User: The target is the phycobilisome degradation protein NblA from Cyanophyceae: MMTPQVSAPQLSIEQIVLEIFSTRRITRTDRRRLMSMLLAKDFLSSEEQNSINRMFESLRQGAIRVVD

The starting binder is a nanobody: QVQLVESGGGSVQAGGSLRLSCAASGNIRSIALFGWFRQAPGKEREGVAALVTEDGDTYYADSVKGRFTVSLDNAKNTVYLQMNSLKPEDTALYYCAAEEDLGGLPLLVEKYIDYWGQGTQVTVSA

This is the structural model for those sequences.
């Protein structure tokens, strides 16, 4: 059972990326969330970096569709 | 190939303003995001501001929101960073950055920046 930080207003980068993989779609809202989180951080953890790398690779391969 | 050349850096007292320019040349139609990074002495390079070329959306680090504005002049192929209400902690080497279109998801992540400028120094004295 996953409890995605129910009381917090923001999801983790990993949670957002997992949701994108689950739906195979990425929205403008997802981009805004990811951008804001990236701009708030000094570093990406190894897990965060791995999640971002996998998402970019999937986008290049056409496995994730950009929708508005 | 895209080239980025920054200008406009300098020294200013706290509370002052500077405008950085980044002249872009080459195959700039392939660019999905222009951004600004900065690196203060002894710190990691960090993202400051980004502009997505498709829709013109802009994004800012929390530390600069309301003080910095990124913009793009398509006629001059020049990206600007207007910096107002400058603070000593804004002292850094500022880099213009550009990311090629990777299927419509540009993000300001250092690893995925395709082109970098040389950097321009901004020094804010107390």
């Amino acid at each position: 059972m996953m409890t995605p930080q129910v009381s917090a207003p923001q999801l983790s980068i990993e949670q957002i990326v997992l949701e994108i993989f689950s739906t195979r779609r990425i929205t403008r809202t997802d981009r805004r969330r990811l951008m804001s989180m990236l701009l708030a951080k000094d570093f990406l953890s190894s897990e965060e970096q791995n999640s971002i790398n996998r998402m970019f690779e999937s986008l290049r391969q056409g496995a994730i569709r950009v929708v508005d | 190939q895209v080239q980025l050349v920054e200008s406009g850096g300098g020294s200013v007292q706290a509370g002052g303003s500077l405008r950085l320019s980044c002249a872009a040349s080459g195959n700039i139609r392939s660019i999905a995001l222009f951004g600004w990074f900065r690196q203060a002495p002894g710190k990691e390079r960090e993202g400051v501001a980004a502009l997505v070329t498709e829709d013109g959306d802009t994004y800012y680090a929390d530390s600069v929101k309301g003080r910095f504005t990124v913009s793009l002049d398509n006629a001059k192929n020049t990206v600007y960073l207007q910096m107002n209400s400058l603070k000593p902690e804004d002292t850094a080497l500022y880099y213009c950055a550009a990311e090629e279109d990777l299927g419509g998801l540009p993000l300001l992540v250092e690893k995925y920046i395709d082109y970098w400028g040389q950097g321009t120094q901004v020094t804010v004295s107390a």

What does the site look like?

Advisor: It is mostly helical, with a hydrophobic patch including Leu34, Met35, Leu38, Leu39 and Phe56, alongside Arg28, Arg31 and Arg32. The nanobody, numbered sequentially, meets it mainly through CDR2 and CDR3. All structures and binding outcomes here are computed, not measured. Each variant carries substitutions in the nanobody and is compared with the parent, the best design so far.

User: What does Asp55Ile/Tyr59Trp do?

Advisor: It is a poorer predicted binder. In the parent's CDR2, Asp55 forms a salt bridge with target Arg31, and Tyr59 rests against target Arg32, Met35 and Leu39. The variant has no reliable pose, so lost charge and added bulk are both only suspects.

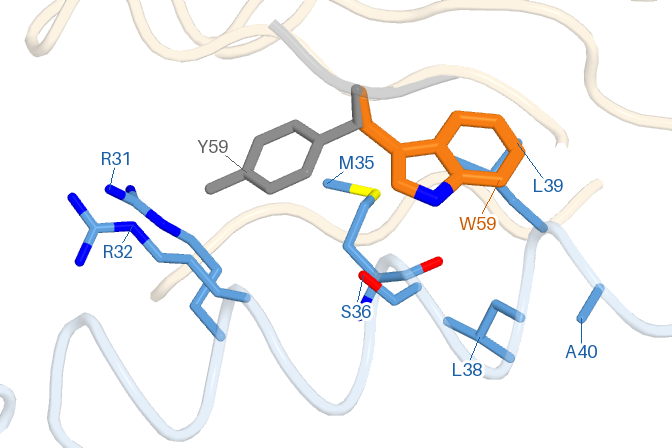
Tyr59Trp overlaid on the parent's pose near target Arg32, Met35 and Leu39, with the old side chain gray, the new one orange and target residues blue. Here and below, any dashes link polar atoms that lie close in one sampled model; the description keeps to bonds found in a majority of the models.

User: What about Asp57Glu/Leu102Ile?

Advisor: This pair is expected to enhance affinity and becomes the parent. Asp57 pairs with target Arg32, whereas the longer Glu57 reaches both Arg31 and Arg32. In CDR3, Ile102 only grazes target Arg60, which Leu102 lies against, and binder Val109 gains contact with target Ile52. The extra salt bridge plausibly helps, though neither substitution is tested alone.

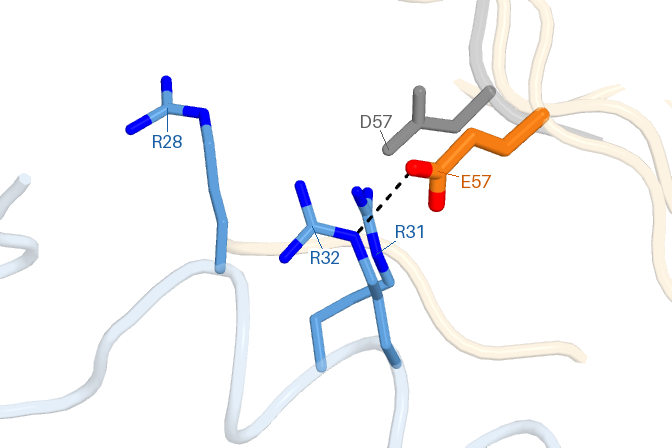
Asp57Glu with target Arg28, Arg31 and Arg32.

User: And Val52Glu/Tyr112Ile?

Advisor: Binding is predicted to weaken greatly. The parent's Val52 sits against target Arg31, while its Tyr112 hydrogen-bonds to target Asn53 and lies against Phe56. Isoleucine offers neither ring nor hydroxyl, but the variant cannot be placed reliably, so the cause is uncertain.

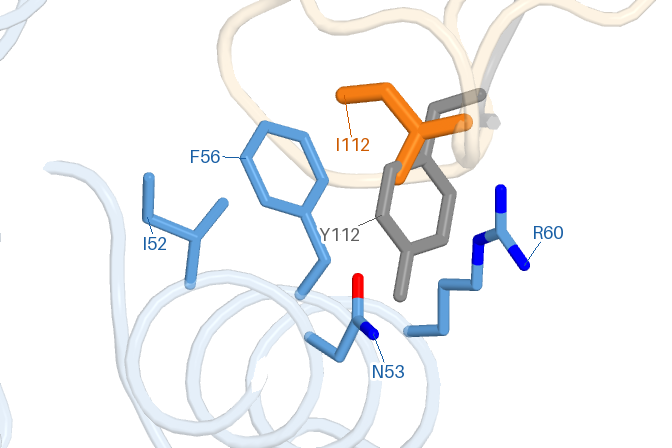
Tyr112Ile with target Ile52, Asn53 and Phe56.

User: How does Asp55Gln/Gly104Asn fare?

Advisor: It is expected to reduce affinity. Neutral Gln55 gives up the salt bridge to target Arg31 and finds no lasting partner. Gly104 brushes target Leu59 and Val66, and Asn104 only Val66. The missing charge is a likely cost, although replacing glycine may also constrain CDR3.

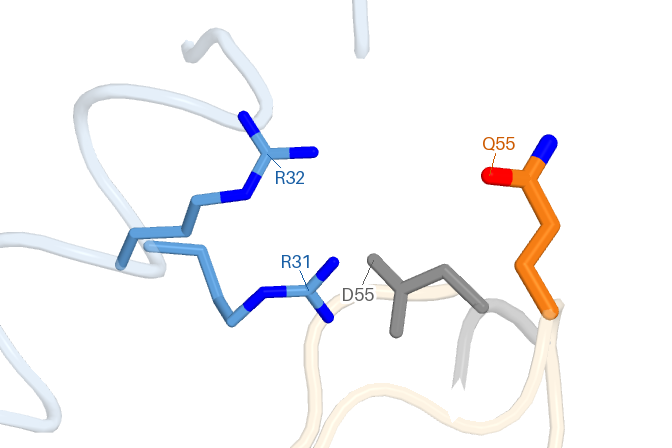
Asp55Gln with target Arg31 and Arg32.

User: What happens with Leu108Phe/Tyr112Asn?

Advisor: The result is a poorer predicted binder. Phe108 keeps leucine's contact with target Leu39, but Asn112 retains only target Phe56 and loses Asn53. Binder Leu107 also slips from target Met35 and Leu38, and binder Val52 from Arg31, suggesting a wider loosening.

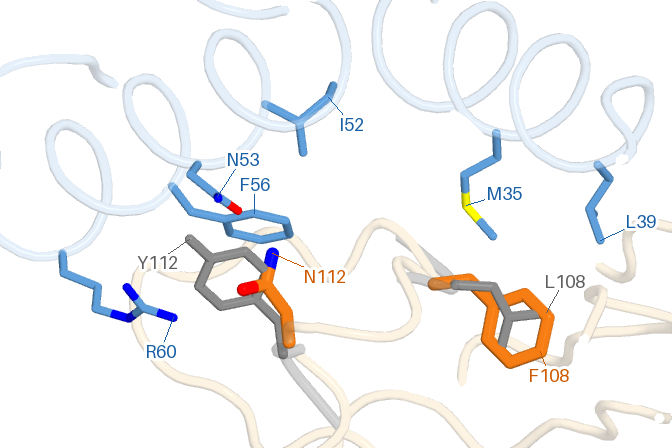
Leu108Phe and Tyr112Asn with target Leu39, Asn53 and Phe56.

User: And Tyr59Lys/Leu107Glu?

Advisor: A large drop in affinity is expected, and no dependable pose emerges. The parent's Leu107 nestles among target Leu34, Met35, Leu38 and Phe56, where a carboxylate would probably be costly to bury. Lys59 would also put positive charge where tyrosine meets target Arg32.

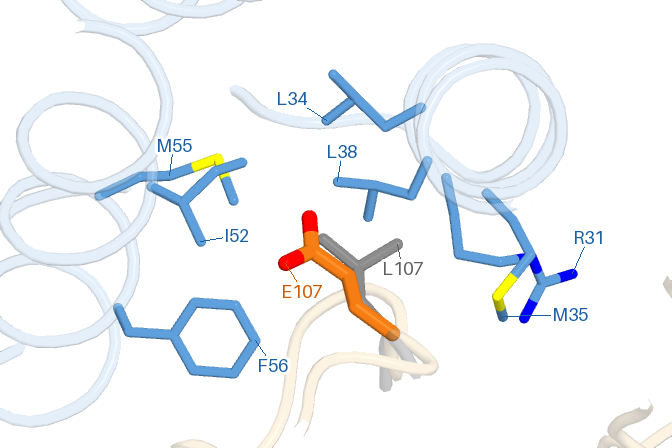
Leu107Glu overlaid on the parent's pose, with target Leu34, Met35, Leu38 and Phe56.

User: What does Glu54Asp/Tyr59Val give?

Advisor: A much poorer predicted binder, with an unresolved pose. In this model of the parent, Glu54 forms a salt bridge with target Arg28. Aspartate has less reach, and valine is probably too short to span target Arg32, Met35 and Leu39 as Tyr59 does.

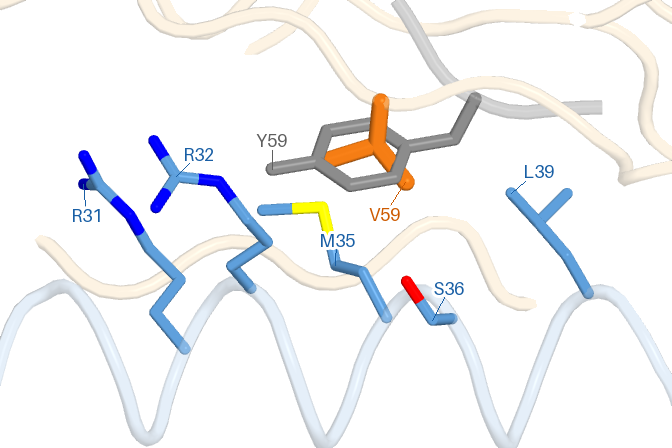
Tyr59Val with target Arg32, Met35 and Leu39.

User: How about Lys111Ser/Asp114Lys?

Advisor: These CDR3 substitutions are predicted to strengthen binding, and both are carried forward. Lys111 leans on target Asn53, whereas the small Ser111 hydrogen-bonds to target Gln49. Neither residue at 114 holds a target contact. Binder Ala50 now meets target Met35 and binder Leu105 meets Phe56, so the nanobody may sit more snugly.

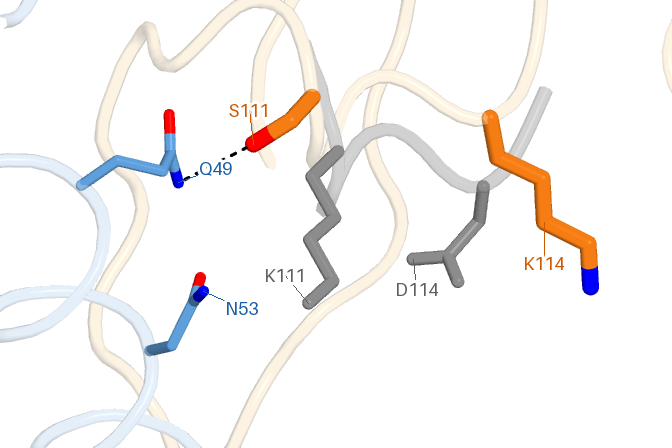
Lys111Ser and Asp114Lys with target Gln49 and Asn53.

User: What about Glu57Tyr/Tyr112Ser?

Advisor: This variant is expected to reduce affinity sharply. Tyr57 still touches target Arg32 but cannot form glutamate's salt bridges. Ser112 loses target Asn53 and hardly reaches Phe56. Binder Ala50, Val52 and Ile102 lose contacts too, consistent with both loops losing their hold.

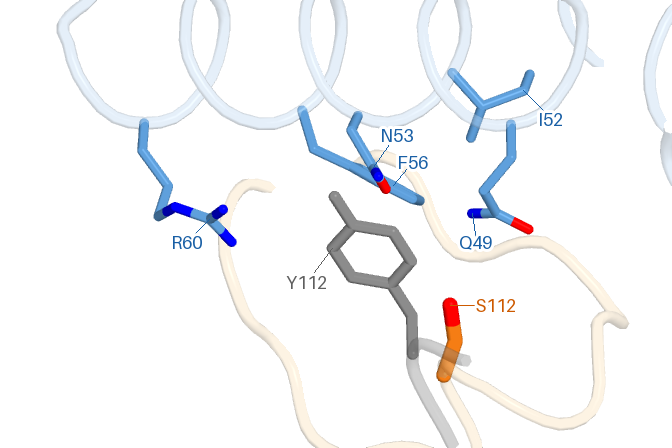
Tyr112Ser with target Asn53 and Phe56.

User: And Glu57Asp/Leu105Arg?

Advisor: Predicted binding weakens greatly. Asp57 pairs with target Arg28, Arg31 and Arg32, so acid pairing survives. Arg105 gains a salt bridge to target Asp68 and a hydrogen bond to the Val67 backbone, but abandons leucine's contacts with Met55, Phe56 and Leu59 and brings positive charge close to Arg31. The new polar bonds apparently cannot repay those costs.

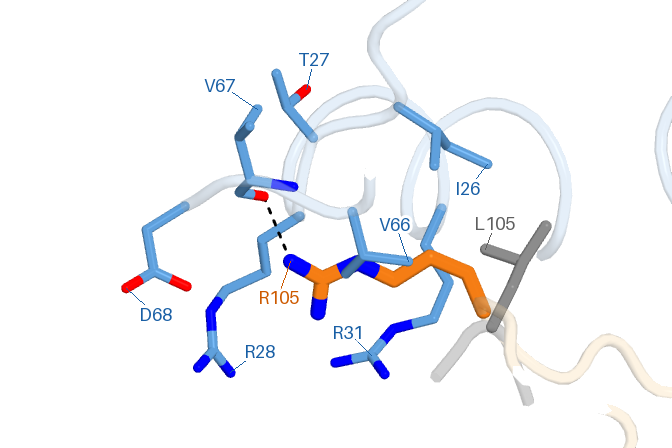
Leu105Arg with target Ile26, Arg31, Val67 and Asp68.

User: What does Asp55Gly/Tyr112Phe do?

Advisor: It makes a poorer predicted binder. Gly55 forfeits aspartate's salt bridges, here to target Arg28 and Arg31. Phe112 lies against target Ile52, Asn53 and Phe56 but lacks the hydroxyl to hydrogen-bond with Asn53. Either polar loss could matter.

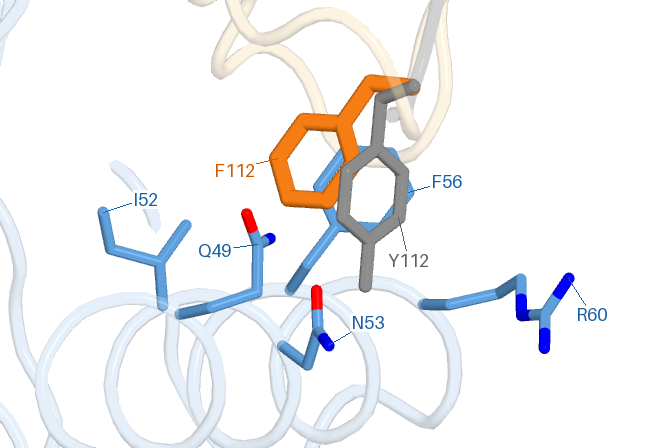
Tyr112Phe with target Ile52, Asn53 and Phe56.

User: And Ile28Thr/Tyr112Leu?

Advisor: Affinity is expected to fall. Binder position 28, in CDR1, has no stable target contact with either side chain. Leu112 keeps target Phe56 but loses Asn53, making it the likelier cause. A salt bridge appears between binder Glu54 and target Arg28 without rescuing the variant.

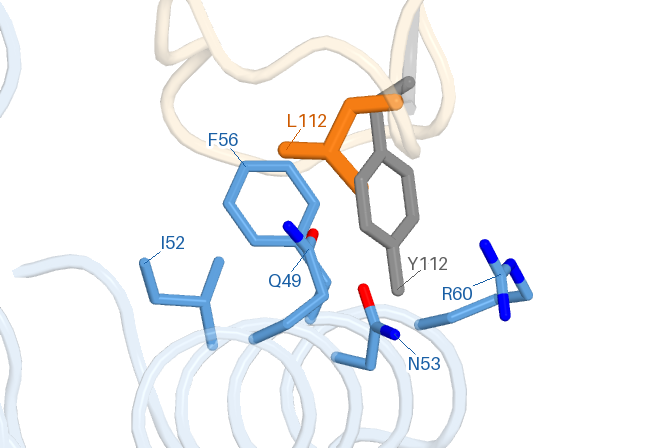
Tyr112Leu with target Asn53 and Phe56.

User: How does Tyr59Leu/Leu108Gln compare?

Advisor: It is a far poorer predicted binder, with no trustworthy pose. Both parent residues touch target Leu39, and Tyr59 also hydrogen-bonds to target Arg31 in this model. Leu59 cannot make that bond, and polar Gln108 probably suits a leucine partner less well.

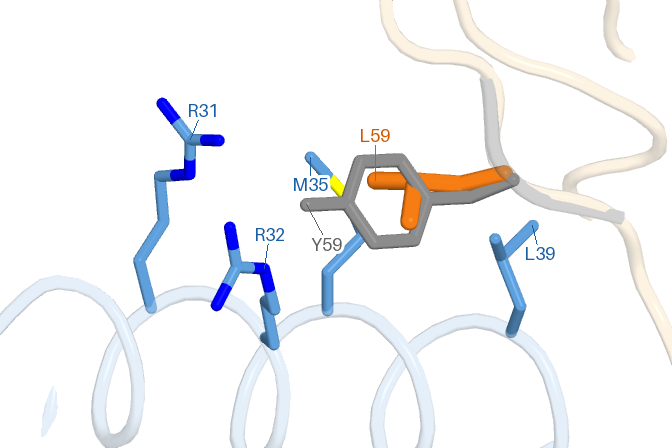
Tyr59Leu overlaid on the parent's pose, with target Arg31, Arg32, Met35 and Leu39.

User: What about Tyr59Phe/Leu105Lys?

Advisor: Together they are predicted to weaken binding substantially. Phe59 keeps target Arg32 and Met35 but loses Leu39 and the hydrogen bond to Arg31. Lys105 behaves much like arginine, pairing with target Asp68, approaching the like-charged Arg31 and leaving Met55, Phe56 and Leu59. Positive charge again seems ill suited there.

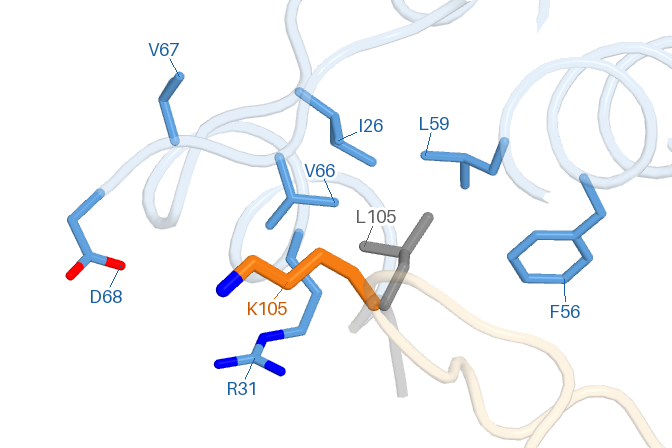
Leu105Lys with target Arg31, Phe56, Leu59 and Asp68.

User: And Glu57Ala/Leu108Glu?

Advisor: This pair is expected to reduce affinity heavily. Alanine cannot maintain the salt bridges to target Arg31 and Arg32, and Glu108 would set a charge against hydrophobic target Leu39. With the pose undetermined, both explanations remain inferences.

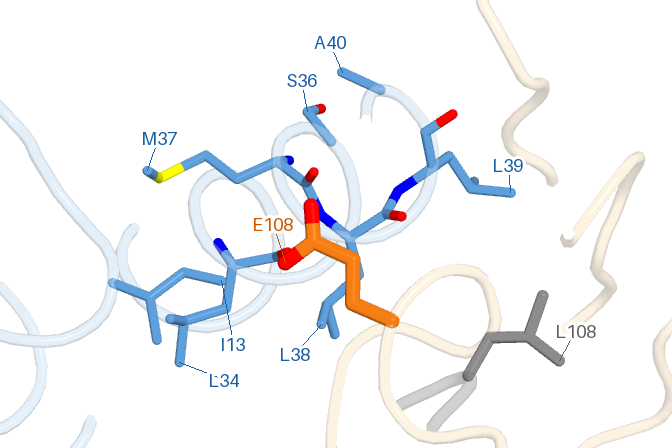
Leu108Glu overlaid on the parent's pose, with target Leu38 and Leu39.

User: What comes of Glu57Thr/Leu105Tyr?

Advisor: The variant is a much poorer predicted binder. Thr57 loses the arginine salt bridges and makes no lasting contact. Tyr105 touches only target Arg31, giving up Ile26, Met55, Phe56 and Leu59. Its hydroxyl may fit badly in this nonpolar spot, but the lost acid could contribute as much.

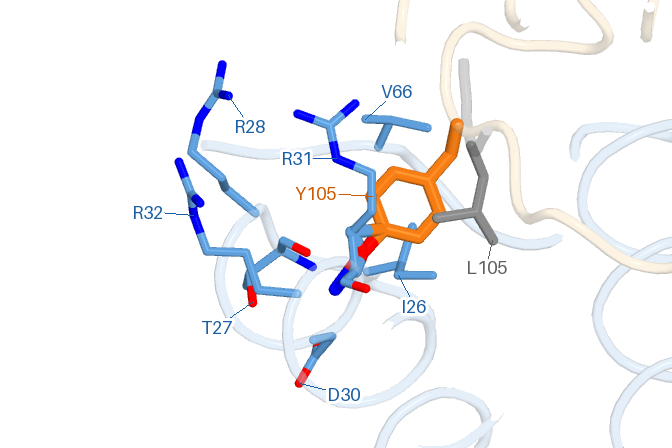
Leu105Tyr with target Ile26, Arg31 and Val66.

User: And Glu57Asp/Leu105Phe?

Advisor: Predicted affinity is essentially unchanged, and the parent stays. Asp57 keeps a salt bridge to target Arg31. Phe105 retains target Ile26, Arg31 and Leu59, trading Met55 and Phe56 for Asp30 and Val66. A nonpolar ring therefore seems tolerable. Since Glu57Asp also accompanies Leu105Arg, that variant's large predicted loss points to the arginine.

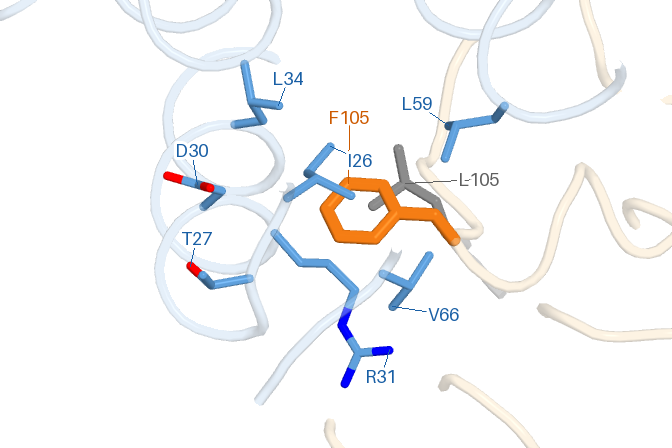
Leu105Phe with target Ile26, Arg31, Leu59 and Val66.

User: What does Glu57Asp/Leu107Gln do?

Advisor: It is predicted to weaken binding severely, and no credible pose is found. Because Asp57 is tolerated alongside Phe105, suspicion falls on Gln107. Even an uncharged polar group seems a poor replacement for leucine among target Leu34, Met35, Leu38 and Phe56.

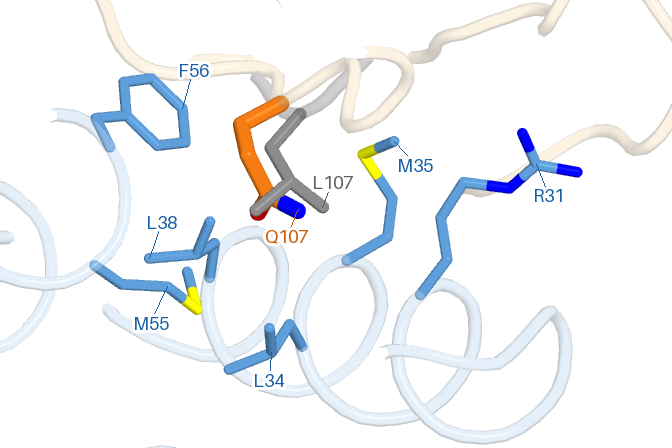
Leu107Gln with target Leu34, Met35, Leu38 and Phe56.

User: How about Glu54Ser/Glu99Gln?

Advisor: This is a better predicted binder and replaces the parent. Neither Glu54 in CDR2 nor Glu99 in CDR3 holds a steady target contact in this comparison, nor do their replacements. Binder Tyr112 gains contact with target Ile52, but the contacts do not really explain the improvement.

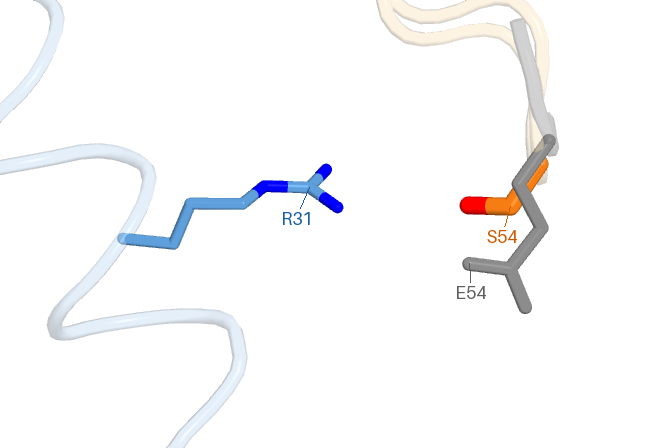
Glu54Ser with target Arg31.

User: Which design is best overall?

Advisor: That last variant, which carries Glu54Ser/Asp57Glu/Glu99Gln/Leu102Ile/Lys111Ser/Asp114Lys. It is a far better predicted binder than the starting nanobody, and its interface is modelled with confidence.

Its sequence is: QVQLVESGGGSVQAGGSLRLSCAASGNIRSIALFGWFRQAPGKEREGVAALVTSDGETYYADSVKGRFTVSLDNAKNTVYLQMNSLKPEDTALYYCAAQEDIGGLPLLVESYIKYWGQGTQVTVSA

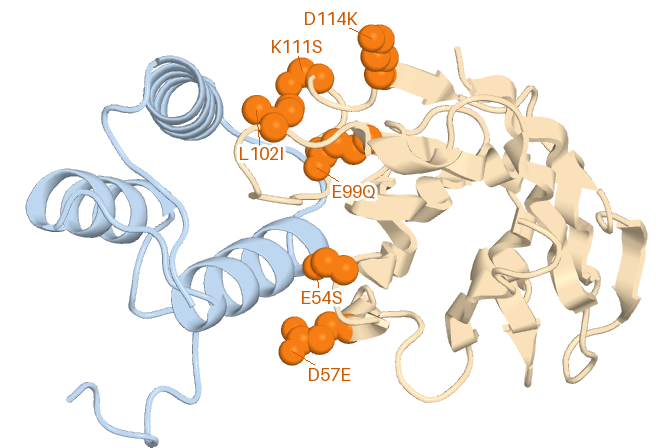
The whole final complex, with the target pale blue, the binder pale orange and side chains that differ from the start as orange spheres.

User: So what does this target want from a binder?

Advisor: The predictions favor a hydrophobic CDR3 center with acidic support from CDR2, though paired substitutions leave individual contributions uncertain. Binder Leu105, Leu107 and Leu108 cover the target's nonpolar surface, with Leu105 reaching Ile26, Met55 and Leu59, Leu107 meeting Leu34, Met35, Leu38 and Phe56, and Leu108 meeting Leu39. Phenylalanine appears acceptable at 105.

Binder positions 55 and 57 favor acids facing target Arg28, Arg31 and Arg32, with aspartate at 55 and glutamate, or possibly aspartate, at 57. Tyrosine is preferred at binder 59, against target Arg32, Met35 and Leu39, and at 112, where it combines ring contact with target Phe56 and a hydrogen bond to Asn53. Serine at binder 111 fits beside target Gln49.

The predictions argue against neutralizing the acids at 55 and 57, replacing either tyrosine, or putting polar or charged side chains at 105, 107 or 108, even when they offer a new salt bridge.